# A minibinder for ribonuclease VapC, one mutation at a time

The target is ribonuclease VapC from the Microgenomates group, possibly one domain of it.

Target sequence: MLYLVDTDRVISYLKGRGGAVKQLQHLEGKLCLSVISLAEILEGIYFFGEIRQKVLALNMFLTGVKILDVDYRVVDEFAKARVVLRKQGNLIDNMDLLIASTALAHKLTLITGNKKHFERVKGLRLFKGSFAD

Starting binder, the first incumbent: SKFDEEKLLKRLVVKGKGDERVDDEDILVVLRNIYKMSKKRAKKFIKKLKKMYKEWLKENGLTPEEARERNQ

In silico complex, binder last:
């Protein structure tokens, strides 16, 4: 397990966007997903419709992905990272920080299309590959 | 490739996606839109998935209901 895939990449995958599909299929067997991202993905599915087919697509994707909970280790990383960012005046969204903290706690590289916010998180490794969406 | 397809099939079987309650039309849409399969290839995949799931149930001594409970 090498990577934590962010919400935006899975949403692009579920839309069938070729770049995201190729990327995530290439990384099969190496992917984790935060329960926070799962919640965000489900919210989008319920909001935009075509629920049955999109839930099936999500569930088929999840058969090859390890879901990571927000446990004590993640909470500890979150609290530490939040104090640092707060003292710097550089706070990011709490949901994003929980995702980043999941990656820190499990020593995973984060795959995201929204690198700008995550670059503020000390020690977080970001996947450097290009996204051809 | 054939190898990647078999790996996907086996994973989906174990996770209960070959169950009769999973609508073939919904699977077809996913295989075409996300896995980029032709309609012909996707229909063949679905038939194989459903057949392999029934065989898996027999091998494991499970009814469909018992398998559904395990996957929840």
């Amino acid at each position: 397990m090498l990577y934590l895939v962010d919400t935006d990449r899975v949403i692009s995958y579920l839309k069938g966007r070729g770049g995201a599909v190729k990327q995530l299929q290439h990384l099969e067997g190496k992917l984790c997903l935060s329960v926070i991202s799962l919640a965000e993905i489900l919210e989008g599915i319920y909001f935009f419709g075509e629920i049955r087919q999109k839930v099936l697509a999500l569930n088929m994707f999840l058969t090859g992905v390890k879901i990571l909970d927000v446990d004590y280790r993640v909470v500890d990383e979150f609290a530490k990272a939040r104090v640092v960012l707060r003292k710097q005046g550089n706070l990011i969204d709490n949901m994003d920080l929980l995702i980043a903290s999941t990656a820190l706690a499990h020593k995973l590289t984060l795959i995201t299309g929204n690198k700008k916010h995550f670059e503020r998180v000390k020690g977080l490794r970001l996947f450097k590959g290009s996204f051809a969406d | 490739s054939k190898f990647d397809e078999e790996k996907l099939l086996k994973r989906l079987v174990v996770k209960g996606k070959g169950d009769e309650r999973v609508d073939d039309e919904d699977i077809l849409v996913v295989l075409r839109n996300i896995y980029k399969m032709s309609k012909k290839r996707a229909k063949k995949f679905i038939k194989k998935l459903k057949k392999m799931y029934k065989e898996w149930l027999k091998e494991n001594g499970l009814t469909p209901e018992e398998a559904r409970e395990r996957n929840q």

Every structure described here is computed, and so is every verdict on binding, which comes from a predicted quality of the interface and not from a measurement.

## The end of helix 2 and the face of helix 1

Y35 sits near the end of the binder's helix 2, where it hydrogen-bonds to the target's Y13. In what direction, if any, would the mutation Y35K move predicted binding to the target?

Prediction: Downward, and by a large margin, so the incumbent stays. The model gives no trustworthy placement for this candidate, so no new contacts can be read. A likely reason is that lysine swaps an aromatic side chain for a flexible, charged one, which is a poor stand-in beside Y13.

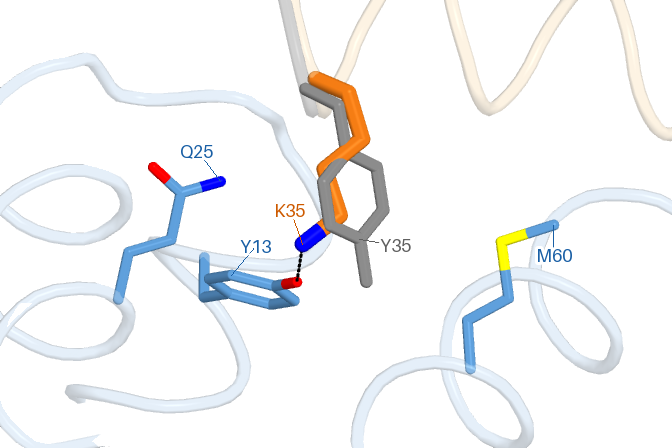
Close-up of Y35K with the target's Y13, Q25 and M60; the old side chain is gray, the new one orange and the target's residues blue. Dashes in these pictures mark polar contacts in a single prediction; some don't hold up in repeat predictions, and the text doesn't count them.

R11, on the binder's helix 1, forms a salt bridge with the target's E28, hydrogen-bonds to T63 and lies against T63 and G64. Is predicted binding impaired by R11Y?

Prediction: Yes, severely impaired, and the incumbent is kept. Y11 now rests on the target's N59, M60 and T63, but the salt bridge is gone. Elsewhere, the binder's L8 gains contact with M60, and the backbones of R21 and I34 gain hydrogen bonds to R52 and Q25. Against that, K15 loses T63, K17 loses N59 and Y35 loses its hydrogen bond to Y13. The probable cause is charge: tyrosine is neutral and cannot pair with E28 as arginine does.

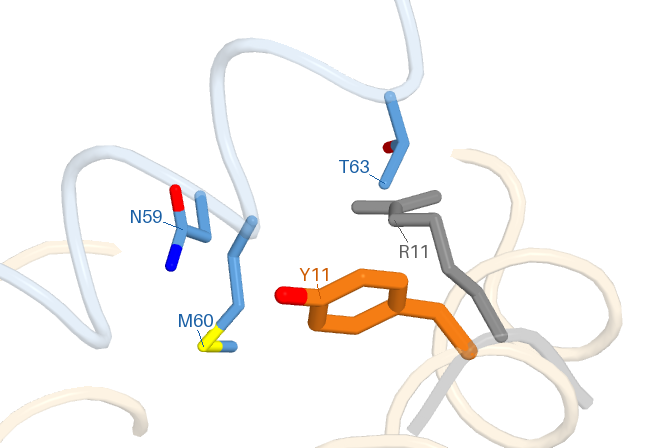
Close-up of R11Y, with the old binder laid onto the new pose, and the target's N59, M60 and T63.

One residue along helix 1, the binder's L12 makes a nonpolar contact with the target's M60. Is there any predicted binding penalty from L12Y?

Prediction: Yes, a heavy penalty, and the candidate is not carried forward. No dependable pose emerges, so the fate of the M60 contact is unknown. Tyrosine is bulkier and more polar than leucine, and it may simply not suit a spot that holds a compact nonpolar side chain.

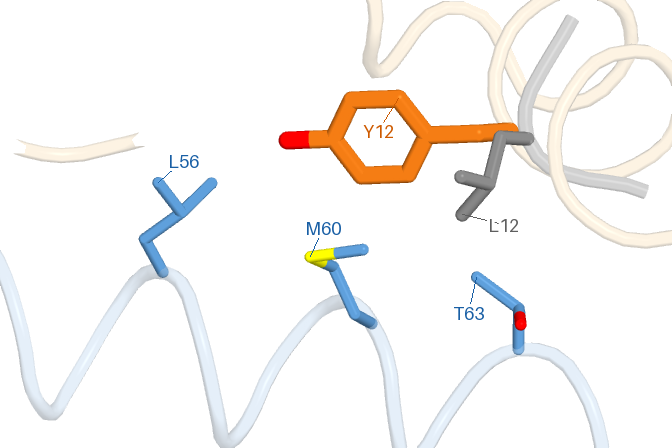
Close-up of L12Y with the target's L56, M60 and T63.

Back at R11, the incumbent still has its salt bridge to the target's E28, its hydrogen bond to T63 and its contacts with T63 and G64. I'm sorry to return to the same position, but could you say whether R11E is predicted to be a favourable change for binding?

Prediction: No, strongly unfavourable, so R11 remains. The model cannot settle on a confident arrangement, and no replacement contacts can be described. The mutation reverses the charge, and a glutamate here would probably be repelled by the target's own glutamate, E28.

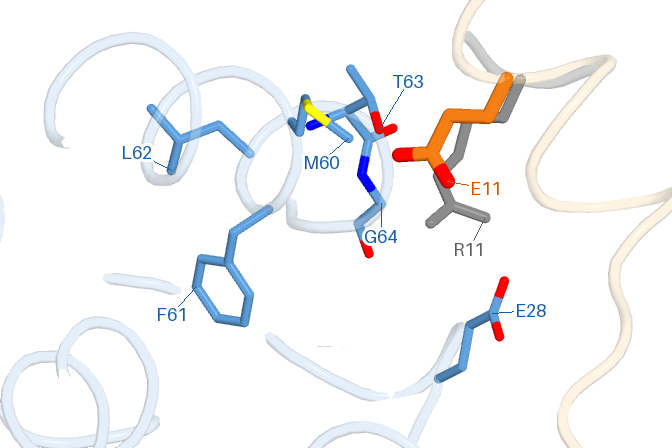
Close-up of R11E, with the variant laid onto the earlier design's pose, and the target's E28, M60, F61, L62, T63 and G64.

## Along helix 2, with the N-terminal loop

D26, early in the binder's helix 2, forms a salt bridge with the target's R52, hydrogen-bonds to Q53 and touches both residues. Judge the D26W candidate: does predicted binding to the target drop?

Prediction: Yes, it drops a long way, and the incumbent is unchanged. Once more the model offers no reliable pose from which to read contacts. Tryptophan is large and uncharged, so it cannot replace the negative charge that aspartate sets against R52, which is the likeliest explanation.

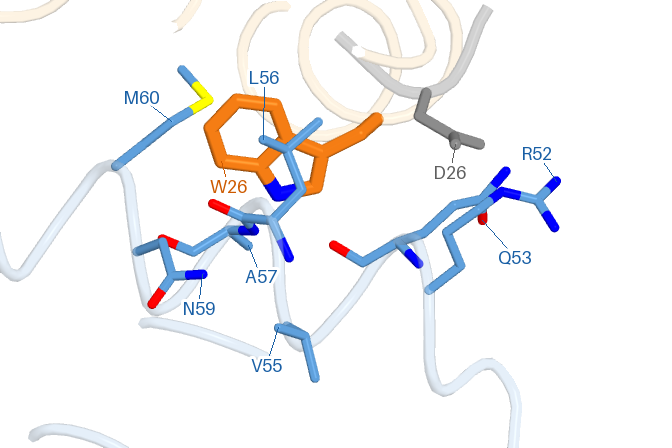
Close-up of D26W, with the variant laid onto the earlier design's pose, and the target's R52, Q53, V55, L56, A57, N59 and M60.

The neighbouring helix 2 residue, I27, only grazes the target's L56. In what direction, if any, would I27M move predicted binding?

Prediction: Upward, by a clear step, and this candidate becomes the new incumbent. M27 makes proper contact with the target's L56 and also reaches M60. Methionine is a longer, flexible nonpolar side chain, which probably lets it cover more of this nonpolar patch.

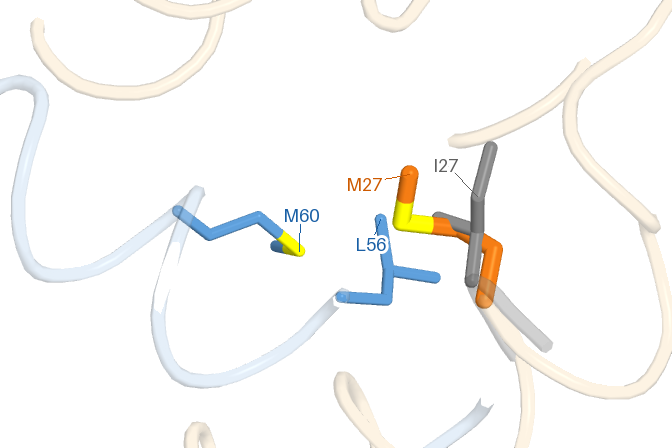
Close-up of I27M with the target's L56 and M60.

Two mutations now come together: K2N, in the binder's N-terminal loop, and D24S, at the start of helix 2. Neither K2 nor D24 has a steady contact with the target. Is predicted binding impaired by the pair?

Prediction: Not at all; it is clearly enhanced, and both mutations are carried forward in a new incumbent. N2 now touches the target's K22, while S24 still has no steady contact. The backbone of I34 also gains a hydrogen bond to Q25. Removing a positive charge near the positively charged K22 may help, but the two mutations are not separated, so neither can claim the gain.

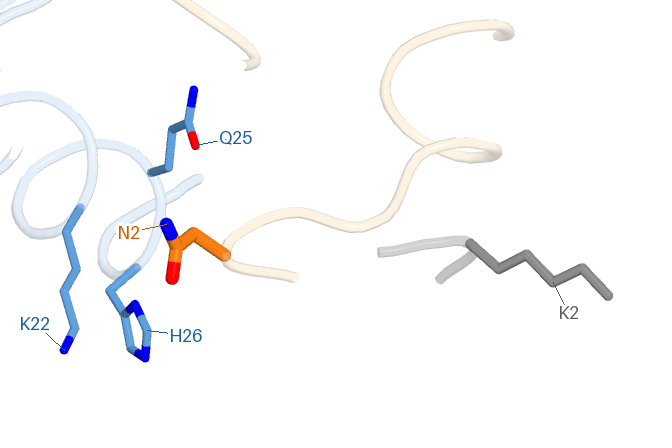
Close-up of K2N, with the old binder laid onto the new pose, and the target's K22, Q25 and H26.

Another pair falls on helix 2: V29T and Y35V. In the incumbent, V29 rests on the target's Q53, while Y35 hydrogen-bonds to Y13 and now also touches M60. Is there any predicted binding penalty from making both changes?

Prediction: Yes, a large penalty, and the incumbent stands. The interface is not modelled with confidence, so the new contacts are unknown. Valine has no group that could hydrogen-bond to Y13, which may be part of the problem, though the result cannot be divided between the two positions.

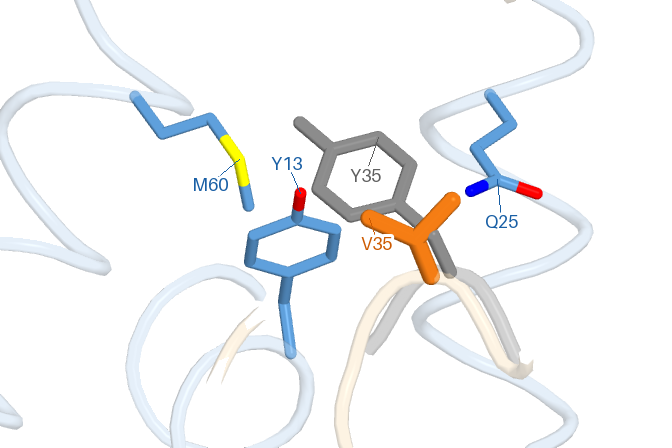
Close-up of Y35V with the target's Y13, Q25 and M60.

## The loop after helix 1, and helix 2 again

K17 lies in the loop between the binder's two contacting helices and rests against the target's N59. Could you say whether K17F is predicted to be a favourable change for binding the target?

Prediction: Yes, plainly favourable, and the candidate takes over as the incumbent. F17 touches L56, N59, M60 and T63 on the target, where lysine touched N59 alone. A likely reason is that a nonpolar side chain suits the neighbourhood of L56 and M60 better than a charged one.

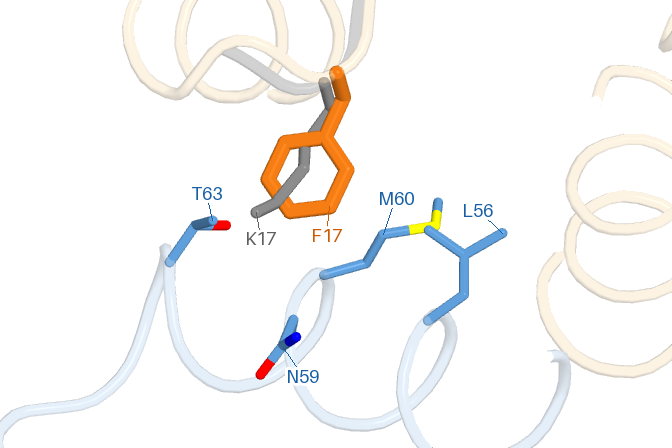
Close-up of K17F with the target's L56, N59, M60 and T63.

Further along helix 2, the side chain of I34 sits against the target's Y13 and L14, and its backbone hydrogen-bonds to Q25. Judge the I34F candidate: does predicted binding drop?

Prediction: Yes, it drops sharply, and I34 is retained. F34 keeps all of those contacts and adds A57. However, the binder's Y35 loses its hydrogen bond to Y13, and K36 loses its hydrogen bond to the backbone of G16. The bulkier phenylalanine may be disturbing these neighbours, so that one added contact costs two others.

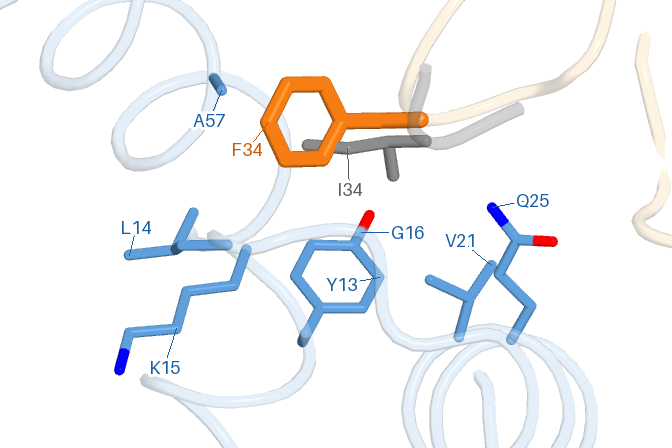
Close-up of I34F with the target's Y13, L14, K15, G16, V21, Q25 and A57.

M27, now part of the incumbent, touches the target's L56 and M60 from helix 2. In what direction, if any, would M27L move predicted binding?

Prediction: No clear direction; it stays about where it is, and the incumbent keeps M27. L27 still touches L56 but not M60, and Y35 loses its contact with M60 as well. Leucine is also nonpolar and of similar size, which may be why the predicted result holds despite the thinner contacts.

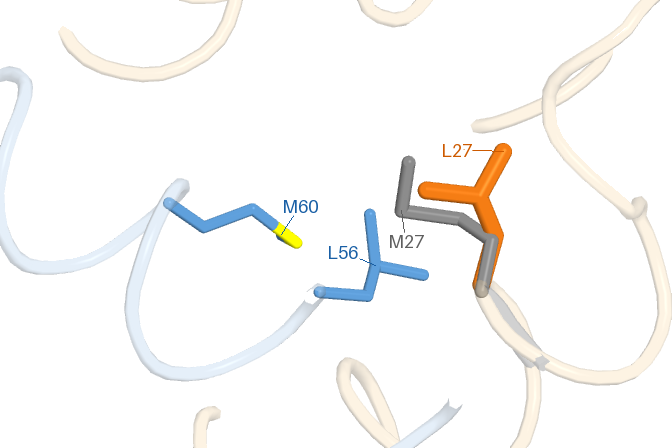
Close-up of M27L with the target's L56 and M60.

The next candidate combines M27V with K36L. M27 has the contacts just described, and K36, just past helix 2, uses its side chain to hydrogen-bond to the backbone of the target's G16. Is predicted binding impaired?

Prediction: Yes, badly impaired, and neither mutation is kept. V27 touches only L56, and L36 has no steady contact with the target. The binder's V22 and V30 both lose L56, and Y35 loses M60. Valine is smaller than methionine, and leucine's side chain cannot hydrogen-bond, so either change could contribute; the candidate does not show which matters more.

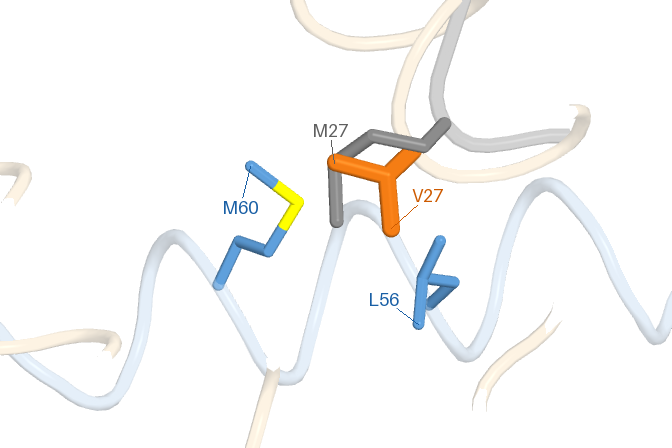
Close-up of M27V with the target's L56 and M60.

I34 comes up again, with its side chain on the target's Y13 and L14 and its backbone hydrogen-bonded to Q25. Is there any predicted binding penalty from I34D?

Prediction: Yes, a large one, so the incumbent is unchanged. D34 still touches Y13 and keeps the backbone hydrogen bond, but the contact with L14 is gone. The binder's K36 gains a contact with V21. Aspartate is charged where isoleucine is nonpolar, a probable mismatch beside L14.

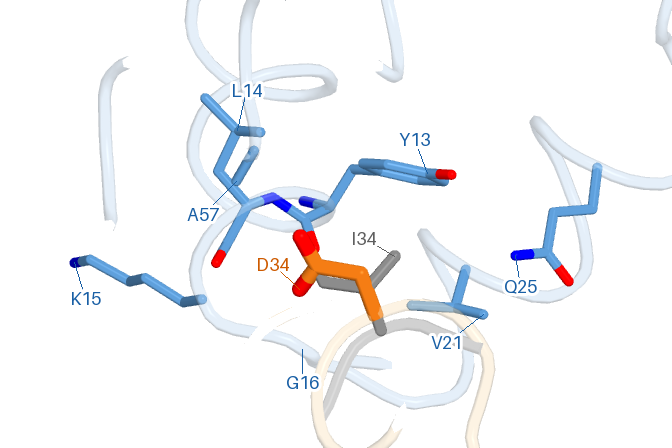
Close-up of I34D with the target's Y13, L14, K15, G16, V21, Q25 and A57.

## The loops, helix 1 and the middle of helix 2

V22, in the loop leading to the binder's helix 2, lies against the target's L56. I'm sorry to bother you with a small spot, but is V22Q predicted to be a favourable change for binding?

Prediction: Neutral, neither favourable nor harmful to any clear degree, and V22 stays in the incumbent. Q22 still touches L56. Glutamine is more polar but also longer, and keeping that single contact may be enough here.

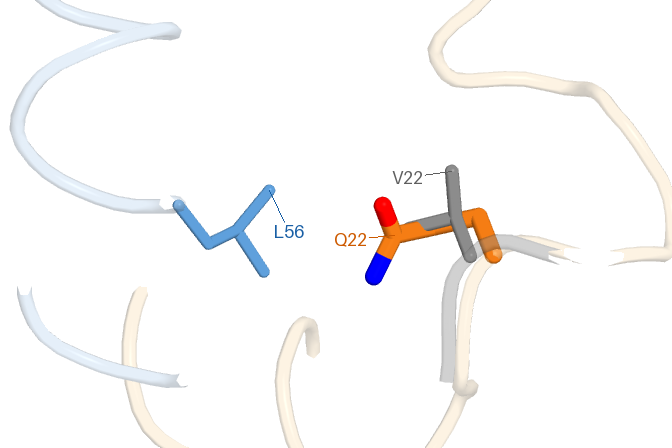
Close-up of V22Q with the target's L56.

At the binder's N-terminal loop, N2 touches the target's K22. Judge the N2S candidate: does predicted binding drop?

Prediction: No, it holds roughly steady, and the incumbent keeps N2. S2 still touches K22 and adds a hydrogen bond to Q25, yet that extra bond brings no clear predicted gain. Both side chains are small, polar and uncharged, which fits the similar result.

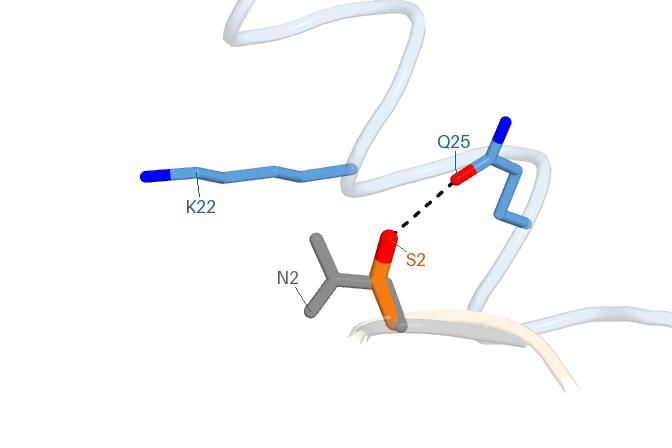
Close-up of N2S with the target's K22 and Q25.

F17, in the loop after helix 1, now touches the target's L56, N59, M60 and T63. In what direction, if any, would F17L move predicted binding?

Prediction: Neither way to any clear extent, and F17 remains. L17 touches N59 and M60 but no longer L56 or T63. Since leucine is nonpolar too, the position may depend more on nonpolar character than on an aromatic ring.

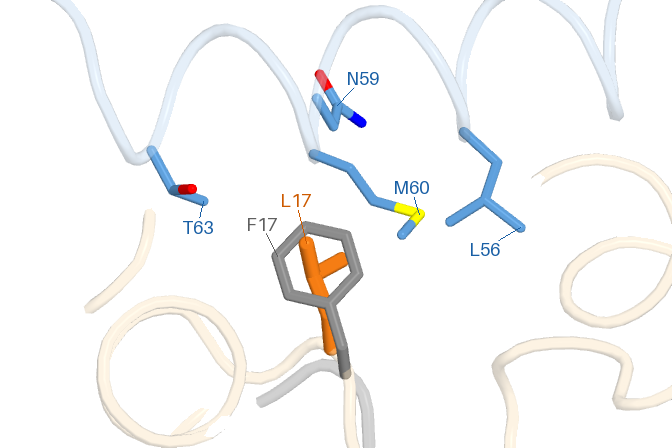
Close-up of F17L with the target's L56, N59, M60 and T63.

K15, on the binder's helix 1, rests against the target's T63. Is predicted binding impaired by K15R?

Prediction: No, it is preserved at about the same level, and the incumbent keeps K15. R15 makes the same contact with T63. Both side chains are long and positively charged, so a similar result is unsurprising.

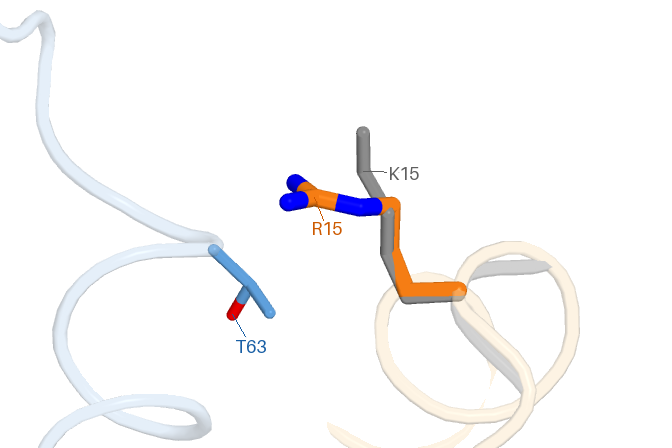
Close-up of K15R with the target's T63.

N2F and V30A arrive together. N2 touches the target's K22, while V30, in the middle of the binder's helix 2, touches L56, A57 and M60. Is there any predicted binding penalty from the pair?

Prediction: Yes, a clear penalty, though not among the largest, and neither mutation is adopted. F2 touches K22 and Q25, and A30 keeps A57 and M60 but loses L56. The binder's N33 gains a hydrogen bond to the backbone of L14, while M27 loses L56 and Y35 loses M60. Alanine offers less nonpolar surface than valine, a plausible contributor, but the effects of the two mutations cannot be told apart.

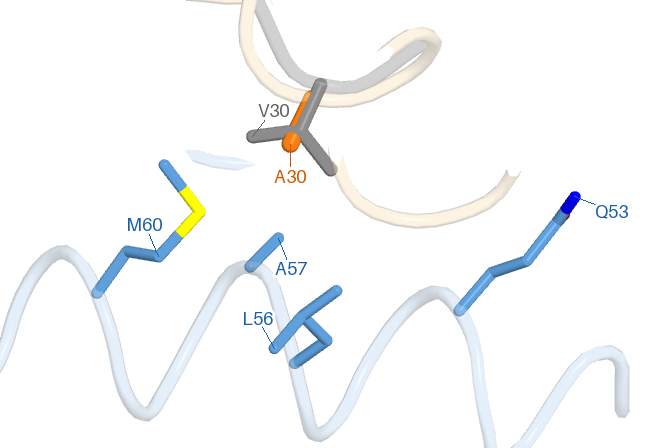
Close-up of V30A with the target's Q53, L56, A57 and M60.

F3, in the binder's N-terminal loop, rests on the target's Q25. Could you say whether F3Y is predicted to be a favourable change for binding?

Prediction: Neutral; there is no clear difference, and F3 stays. Y3 makes the same contact with Q25. The two side chains share an aromatic ring, and the added hydroxyl makes no new contact with the target.

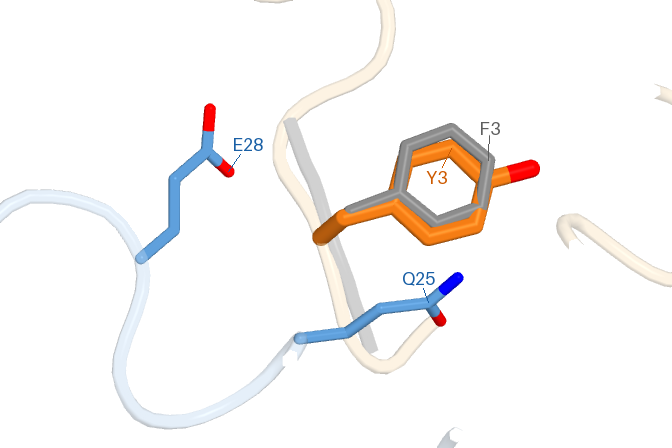
Close-up of F3Y with the target's Q25 and E28.

## The complete interface

The best design overall is the incumbent that gained K17F. It carries I27M, K2N, D24S and K17F, and its binding is predicted to be far better than that of the starting binder.

Final binder: SNFDEEKLLKRLVVKGFGDERVDSEDMLVVLRNIYKMSKKRAKKFIKKLKKMYKEWLKENGLTPEEARERNQ

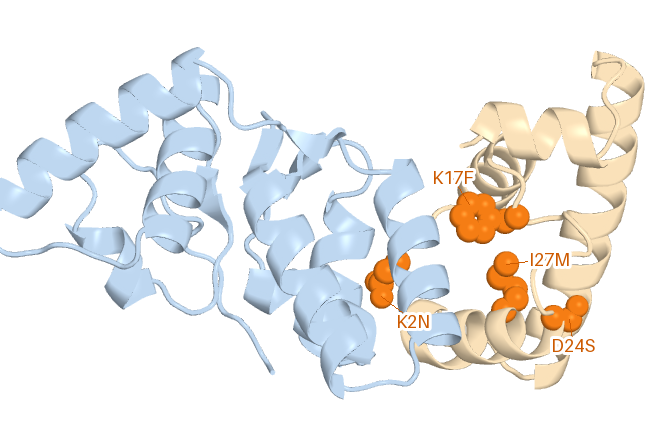
The whole final complex, with the target pale blue, the binder pale orange and the side chains that differ from the start shown as orange spheres.

What does this target want from a binder? The predictions favor a nonpolar centre framed by well-placed charges. Around the target's L56 and M60, binder positions 12, 17, 27 and 30 supply nonpolar side chains. Position 17 accepts phenylalanine or leucine, both nonpolar, and position 27 does about equally well with methionine or leucine. Tyrosine at 12 is best avoided. Shrinking position 27 to valine or 30 to alanine looks risky, although each was seen only alongside another mutation.

At the edges, charge matters. Position 11 favors arginine facing the target's E28, since both a neutral and a negative replacement fare far worse. Position 26 favors aspartate facing R52, and tryptophan there is one to avoid.

At the end of helix 2, position 34 favors isoleucine against Y13 and L14; both a larger ring and a negative charge are predicted to cost a great deal. Position 35 favors tyrosine, with lysine clearly disfavored and valine doubtful, because it came with a second change. Keeping lysine at 36 preserves a hydrogen bond to G16, but its worth was never isolated.

Other positions are more forgiving. Position 15 takes lysine or arginine, 22 takes valine or glutamine, 3 takes phenylalanine or tyrosine, and 2 takes asparagine or serine, all with little predicted difference.